# A nanobody against an IS110 family transposase

The target was an IS110 family transposase from Mycobacteriales, possibly a single domain of it: MALRQRVWIGIDVGKASHHVCVVDDRGKPCWAGKIGNDQRSIESVIDRARETAIELRWAIDLTSPLAALLITTLLAASEQVDVPRIFRSRFG

The starting nanobody, numbered sequentially like the target, was: EVQLVESGGGQVETGGSLRLSCQASGSISSLFRIAWFRQRPGKEREFVATILIKTGTITYGSSVKGRFTISRDNAKSTVYLQMNSLKPEDTAVYYCYAKGRYYNSWGQGTQVTVSS

Folding the sequences together gives this model.
Amino acid sequence: MALRQRVWIGIDVGKASHHVCVVDDRGKPCWAGKIGNDQRSIESVIDRARETAIELRWAIDLTSPLAALLITTLLAASEQVDVPRIFRSRFG
Amino acid sequence: EVQLVESGGGQVETGGSLRLSCQASGSISSLFRIAWFRQRPGKEREFVATILIKTGTITYGSSVKGRFTISRDNAKSTVYLQMNSLKPEDTAVYYCYAKGRYYNSWGQGTQVTVSS
Repeated sequence: MALRQRVWIGIDVGKASHHVCVVDDRGKPCWAGKIGNDQRSIESVIDRARETAIELRWAIDLTSPLAALLITTLLAASEQVDVPRIFRSRFG
Repeated sequence: EVQLVESGGGQVETGGSLRLSCQASGSISSLFRIAWFRQRPGKEREFVATILIKTGTITYGSSVKGRFTISRDNAKSTVYLQMNSLKPEDTAVYYCYAKGRYYNSWGQGTQVTVSS
């Protein structure tokens, strides 16, 4: 499996779960999936994303109250979280 | 958080070899990834070689594959980059990089200059 220089991870936030979509710099899909809204599931998707690329850019609606655990977990892991406009540009 | 100190940079002729070392201030066996990056004049930083610690999986940048070898010595908390068949386009500042779950660490960089 080829390791990429950079990927963008868009997350569609939900109450019990989130939908995750990972694309490269050209917008080509790498993988997608559903994760639970819990610490273990979020840490697991971070690990999988880190195996996909060297640099990760997470696109999440920072104003959503449903994303609180997701955002705090990503920030605690020193991940770069970006605004939803980047997400729409990258994911269609 | 580990601190990283690179050494072994310098000037070498085209076709020559050089070995870079990166000493970590703590254990590297609990990290997620150890890597070498470089920044060539006027270019963005690019990865050169990386080890995914959990699996030992090694990946090289396409421009160095077959010429460079990354390795590690966990007992010495040290990561190496063996650079063979060096070319002028390998001239760059080389950085050691460590990724943990909760932090990223960069060395200060070491200059490698390959003369024609």

All structures and binding effects here are model predictions, and experiments might show otherwise.

## CDR1 and CDR3 along the target's Arg50 helix

Swapping in F32Y and K99R was predicted to leave the nanobody a weaker binder than the start. Phe32 in CDR1 had rested against the target's Arg50 and Glu51, while Lys99 in CDR3 lay along Arg50, despite their shared charge, and formed a salt bridge with Glu79. The variant could not be placed reliably, so the loss had no visible cause.

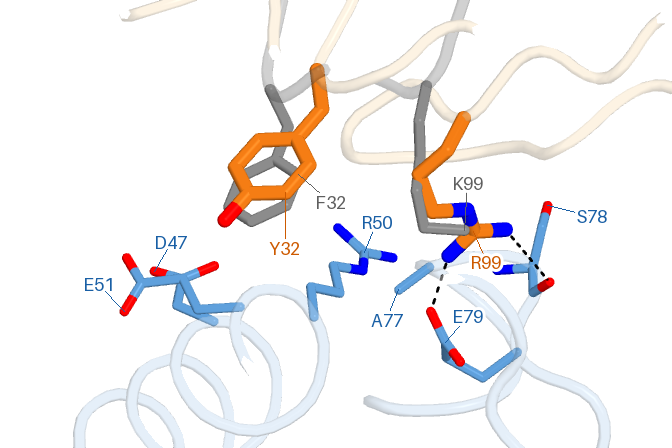
K99R and F32Y near the target's Arg50, Glu51 and Glu79, with old side chains gray, new ones orange and target residues blue. Here and below, any dashes link polar atoms that lie close in one sampled model; some don't hold up in repeat predictions, and the text doesn't count them.

With R33D, T59P, Y102V and Y103S, predicted binding was far worse, and the model settled on no pose. The binder's Arg33 had packed against the target's Leu3 and Ile54 and hydrogen-bonded to the Arg50 backbone. Thr59 in CDR2 had also met Leu3, and both CDR3 tyrosines had bordered the target's Ser78. A short, charged aspartate seemed ill suited to the greasy Leu3 and Ile54, though any of the changes could have contributed.

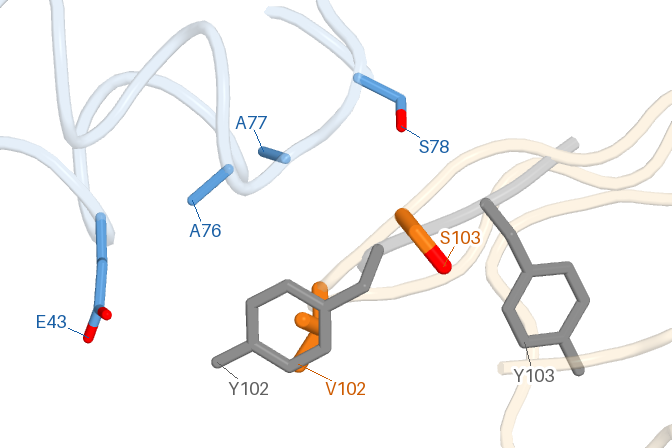
Y102V and Y103S beside the target's Ala76, Ala77 and Ser78.

The R101W, N104R variant was computed to bind about as well as the start. Tryptophan gave up the salt bridge from the binder's Arg101 to the target's Asp47, but hydrogen-bonded to that residue, kept the backbone bond to Arg50 and packed against Glu43, Ile46 and Ala77. The binder's Arg104 bonded to the backbone of the target's Ser78, which Asn104 had only grazed. Gains and losses may have cancelled, and the starting design stayed in place.

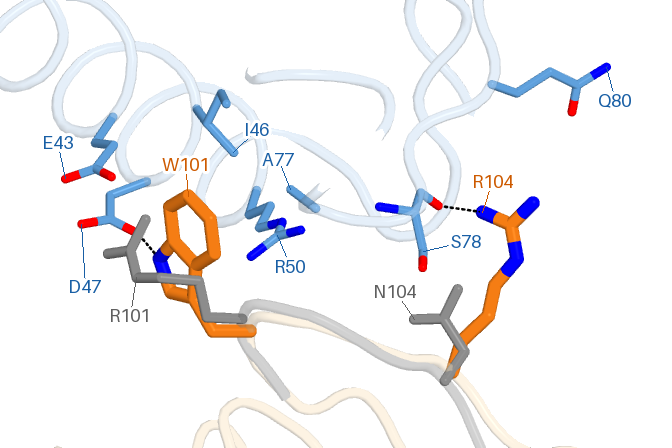
R101W and N104R with the target's Glu43, Ile46, Asp47, Ala77 and Ser78.

Introducing F32Y, L52K, I58L and K99R left a weaker predicted binder, again without a dependable pose. In CDR2, Leu52 had just brushed the target's Glu51, and Ile58 had made no lasting contact. The result echoed the first variant, so these peripheral changes did not rescue the pairing of F32Y with K99R.

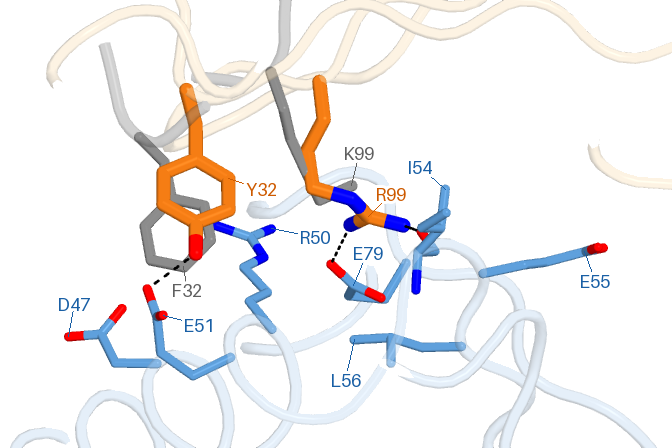
K99R and F32Y among the target's Asp47, Arg50, Glu51 and Glu79.

## CDR3 and the target's Ser78 loop

When K99R and Y102S were made, the modelled binding was about equal to that of the start. The binder's Arg99 did what lysine had done, lying along the target's Arg50 and pairing with Glu79. Ser102 kept the tyrosine's hydrogen bond to the target's Ser78, understandably, since that bond used the binder's backbone. Neither change was kept.

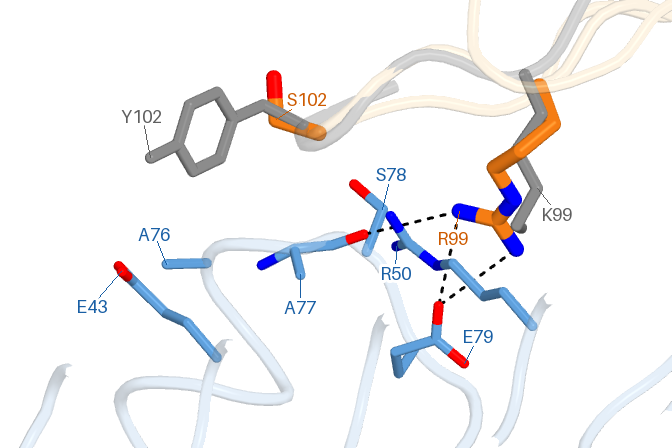
K99R and Y102S near the target's Arg50, Ser78 and Glu79.

The K99R, N104R variant was predicted to be a far stronger binder and became the best design so far. Arg99 retained its contacts with the target's Arg50 and Glu79 and added hydrogen bonds to the backbone of Ala77 and Ser78. Arginine's broad guanidinium suits the carbonyls exposed where a helix ends, as one does here. Arg104 only skimmed the target's Ser78 and Gln80, while the binder's Phe37 newly met Gln5 and its Tyr97 met Ile54. Each arginine had appeared before without a gain, so the benefit seemed to depend on the combination.

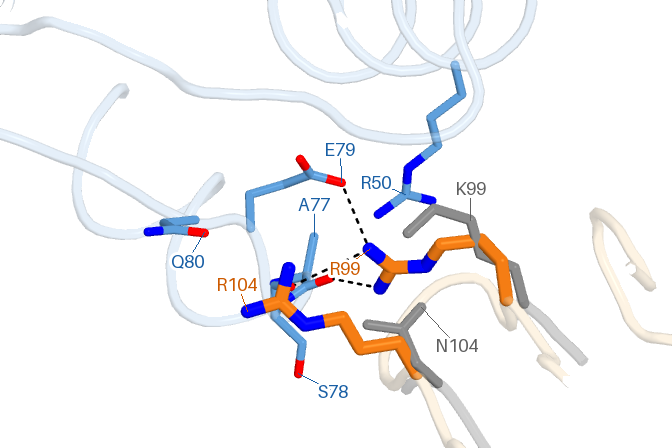
K99R and N104R with the target's Arg50, Ala77, Ser78, Glu79 and Gln80.

Swapping Y97M and R104N into this design left a far weaker predicted binder with no trustworthy pose. Methionine replaced the ring that had lain against the target's Ile54, and asparagine undid the new arginine near Ser78 and Gln80. Either loss could have mattered.

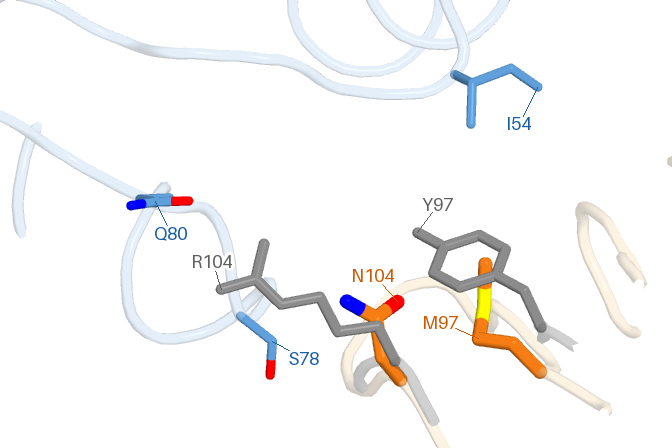
R104N and Y97M beside the target's Ile54, Ser78 and Gln80.

With G100P and R104G, computed binding was far worse and the placement uncertain. The binder's Gly100 had only lightly touched the target's Arg50, but proline restricts the backbone and might have distorted CDR3 right next to Arg99. Glycine at 104 also removed the side chain facing the target's Ser78.

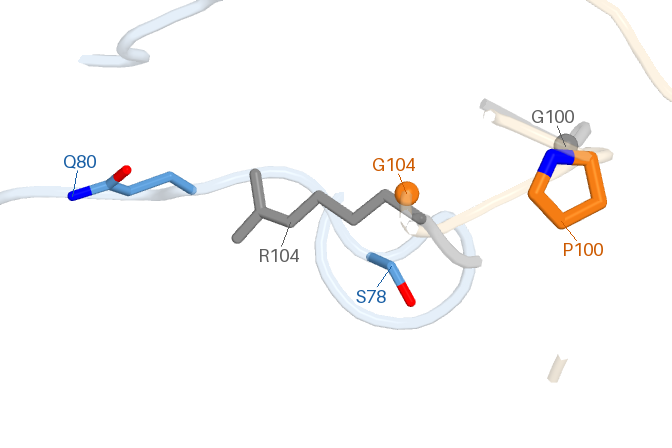
R104G and G100P, laid onto the earlier design's pose, near the target's Ser78 and Gln80.

## The binder's contacts with Arg50, Leu3 and Ile54

The F32Y, T59S, Y103F, R104K variant was predicted to bind more weakly than the best design so far. Each new residue kept its predecessor's contacts: Tyr32 with the target's Arg50, Ser59 with Leu3, and Phe103 and Lys104 lightly with the region around Ser78. The binder's Phe37 did lose the target's Gln5, but the contacts otherwise offered little explanation.

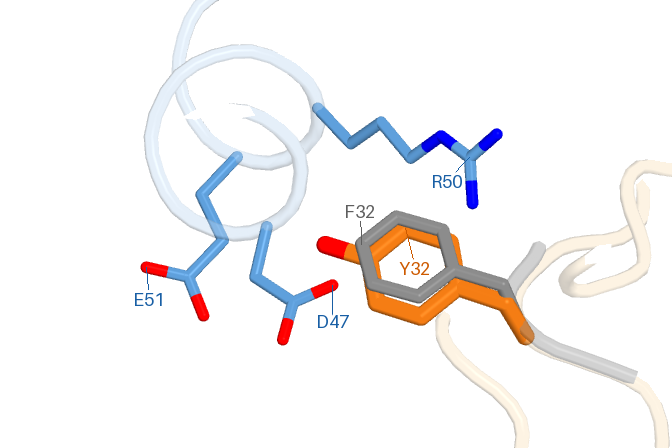
F32Y beside the target's Asp47, Arg50 and Glu51.

Introducing F32Y and G100A gave a stronger predicted binder, which became the best design so far. Tyr32 lay on the target's Arg50 as phenylalanine had, Ala100 barely reached it, and the binder's Tyr102 lost its backbone bond to the target's Ser78. These contacts did not account for the gain. Alanine may have steadied CDR3 by limiting its flexibility, but its effect was not separated from that of the tyrosine, which had evidently not been harmful in every setting.

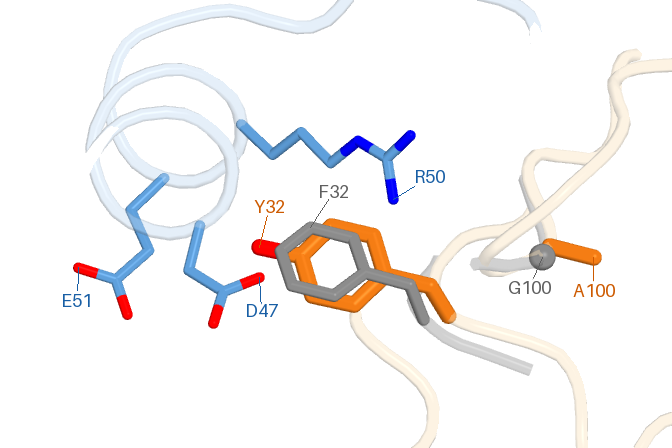
F32Y and G100A near the target's Asp47, Arg50 and Glu51.

When T59I and R104S were made, the binder was expected to bind far worse, and no firm pose emerged. In the best design so far, Thr59 touched the target's Leu3 and Arg104 now hydrogen-bonded to the Ser78 backbone. Isoleucine was a reasonable neighbor for a leucine, whereas serine was probably too short to make that bond, so suspicion fell more on position 104.

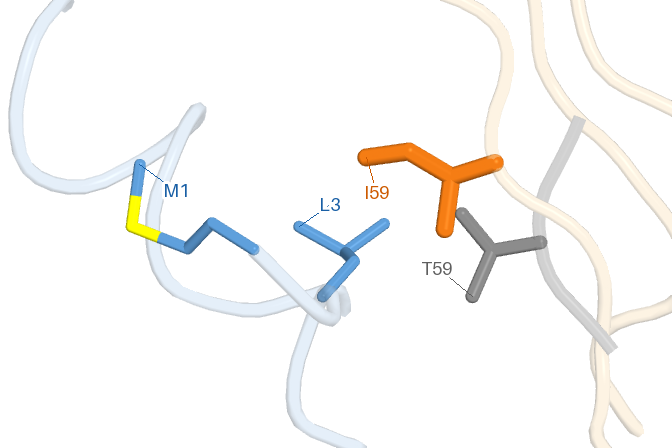
T59I beside the target's Met1 and Leu3.

The Y32K, R99E variant was a far weaker binder in the prediction. Lys32 lost steady contact with the target. Glu99 still lay against the target's Arg50, but lost the salt bridge to Glu79 and the bonds to the Ala77 and Ser78 backbone. The binder's Arg104 took over Glu79, coming close to Arg50's positive charge, and Ala100 gained a backbone bond to Arg50. Meanwhile the binder's Arg33 slipped off the target's Leu3, and Phe37 off Glu55. Removing the repulsion between position 99 and Arg50 apparently could not repay these losses.

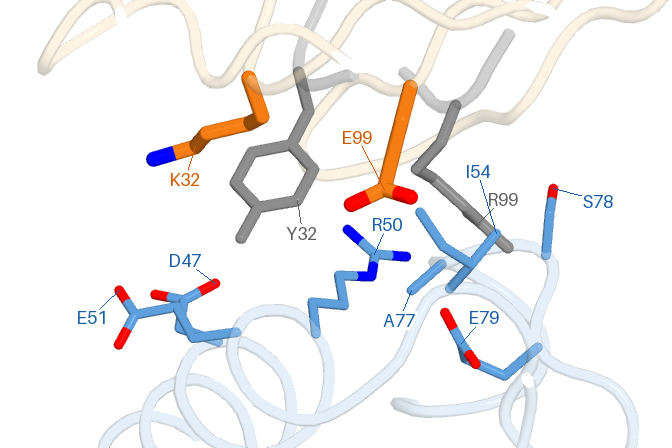
R99E and Y32K with the target's Arg50, Ala77, Ser78 and Glu79.

Swapping in R33Q and A100V left a far weaker predicted binder that the model could not position with confidence. Glutamine shortened the side chain that had stretched across the target's Leu3 and Ile54, and removed its charge. Valine put a branched group where alanine had just touched the target's Arg50, and may have crowded the loop.

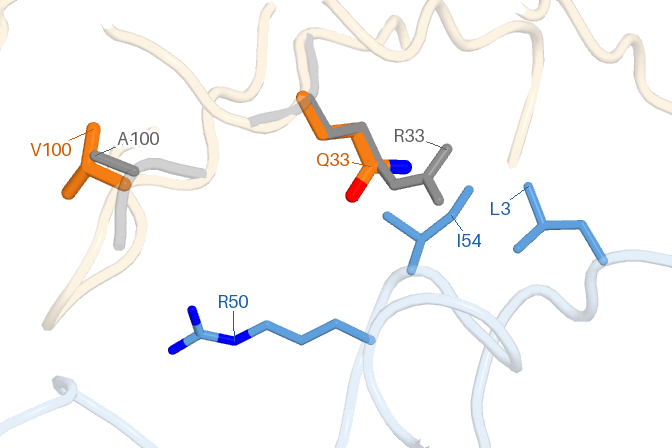
R33Q and A100V, laid onto the earlier design's pose, near the target's Leu3, Arg50 and Ile54.

## The CDR loops and their neighboring target surfaces

With Y32E, R101D, Y102W and R104S, modelled binding was far worse, with no credible pose. The binder's Arg101 had formed salt bridges with the target's Glu43 and Asp47, so aspartate probably turned attraction into repulsion. The variant also gave up the ring on the target's Arg50 and the arginine bonded to Ser78, and enlarged a residue that had only skirted Ala76 to Ser78.

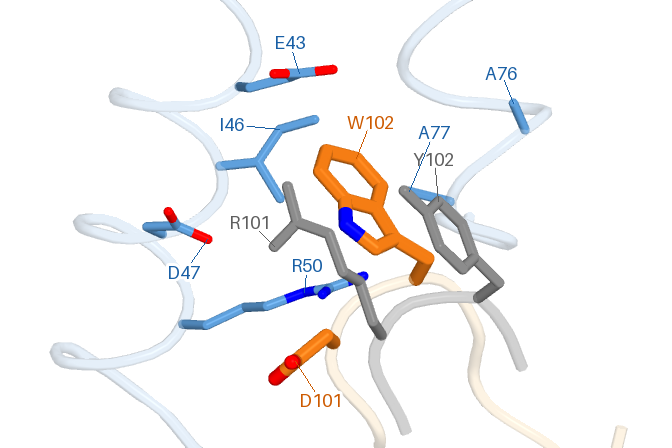
R101D and Y102W among the target's Glu43, Asp47, Arg50, Ala76 and Ala77.

The Y32W, Y103D variant was computed to be a far weaker binder. Trp32 covered the target's Glu51 as well as Arg50, and Asp103 stayed loosely beside Ala77 and Ser78, but the binder's Arg99 lost its bond to the Ala77 backbone. The larger ring or the new charge may have nudged CDR3, though so small a shift in contacts hardly explained so large a drop.

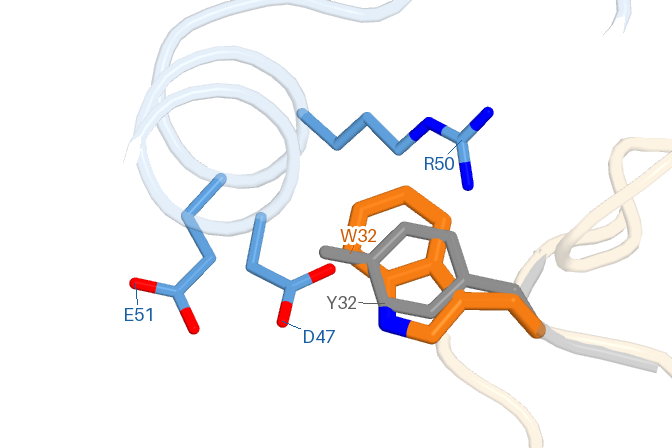
Y32W beside the target's Asp47, Arg50 and Glu51.

Introducing T50D and R104T left a far weaker predicted binder whose pose was unresolved. Thr50 in CDR2 had packed on the target's Ile54, where a carboxylate would be costly to bury. Threonine at 104 probably lacked the reach to bond to the target's Ser78.

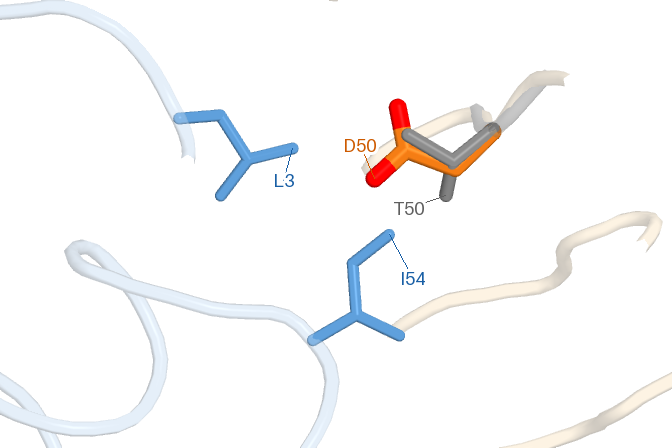
T50D, laid onto the earlier design's pose, near the target's Leu3 and Ile54.

When L52I, R101W, Y102D and Y103F were made, the binder was predicted to bind better, and all were kept. Trp101 traded the salt bridges with the target's Glu43 and Asp47 for packing against Glu43, Ile46, Arg50 and Ala77, retaining the backbone bond to Arg50. The binder's Ile52 stayed clear of the target, and Asp102 and Phe103 remained at the fringe. The indole's fit against this partly nonpolar patch was the most visible explanation, but R101W had earlier been part of a neutral variant and was never tested alone.

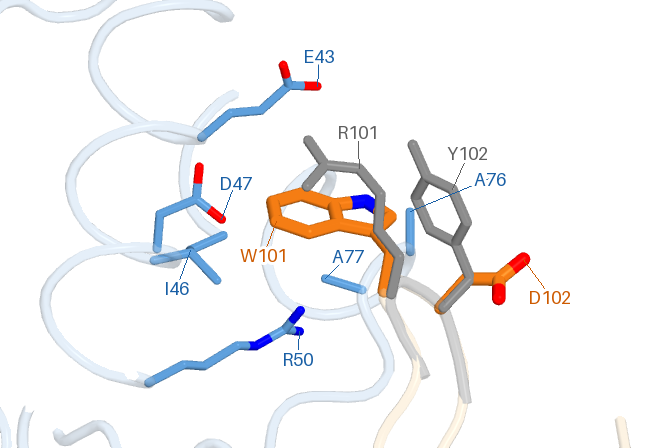
R101W and Y102D with the target's Glu43, Ile46, Asp47, Arg50 and Ala77.

## What the target wants from a binder

That last variant was the best overall, with a confidently modelled interface and far stronger predicted binding than the start. It carried F32Y, L52I, K99R, G100A, R101W, Y102D, Y103F and N104R: EVQLVESGGGQVETGGSLRLSCQASGSISSLYRIAWFRQRPGKEREFVATIIIKTGTITYGSSVKGRFTISRDNAKSTVYLQMNSLKPEDTAVYYCYARAWDFRSWGQGTQVTVSS

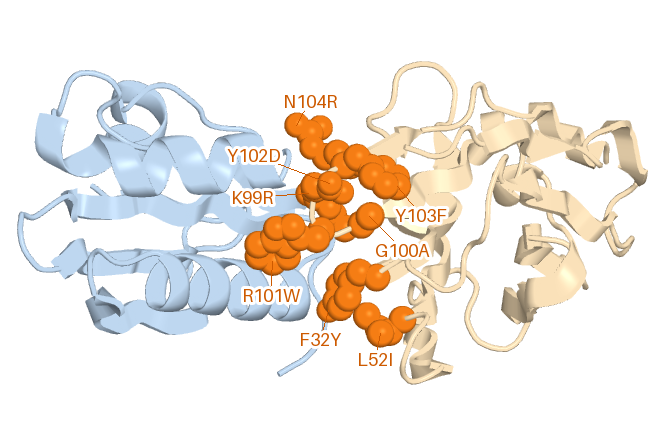
The final complex, with the target pale blue, the binder pale orange and side chains that differ from the start as orange spheres.

The predictions favored surrounding the target's Arg50 with a tyrosine or phenylalanine at binder position 32, arginine at 99 and tryptophan at 101, where arginine also served. Arg99 tied this cluster to the target's Glu79 and the Ala77 and Ser78 backbone, with Arg104 alongside. Every variant that replaced Arg104 fared worse, even with lysine, although each carried other changes.

The target's Leu3, Gln5 and Ile54 formed a second patch, which favored aromatic or aliphatic surface from the binder's Arg33, Phe37, Phe47, Thr50, Thr59 and Tyr97. At its edge, the framework's Glu44 paired with the target's Arg6, and the backbone of Arg45 and Phe47 bonded to Gln5.

Binder position 102 tolerated varied side chains, and 100 did best small. Because changes always came in groups, the warnings are inferences: the predictions disfavored acids at binder positions 33, 50, 99, 101 and 103, charge or extra bulk at 32, proline or valine at 100, and shorter side chains in place of Arg33 or Arg104.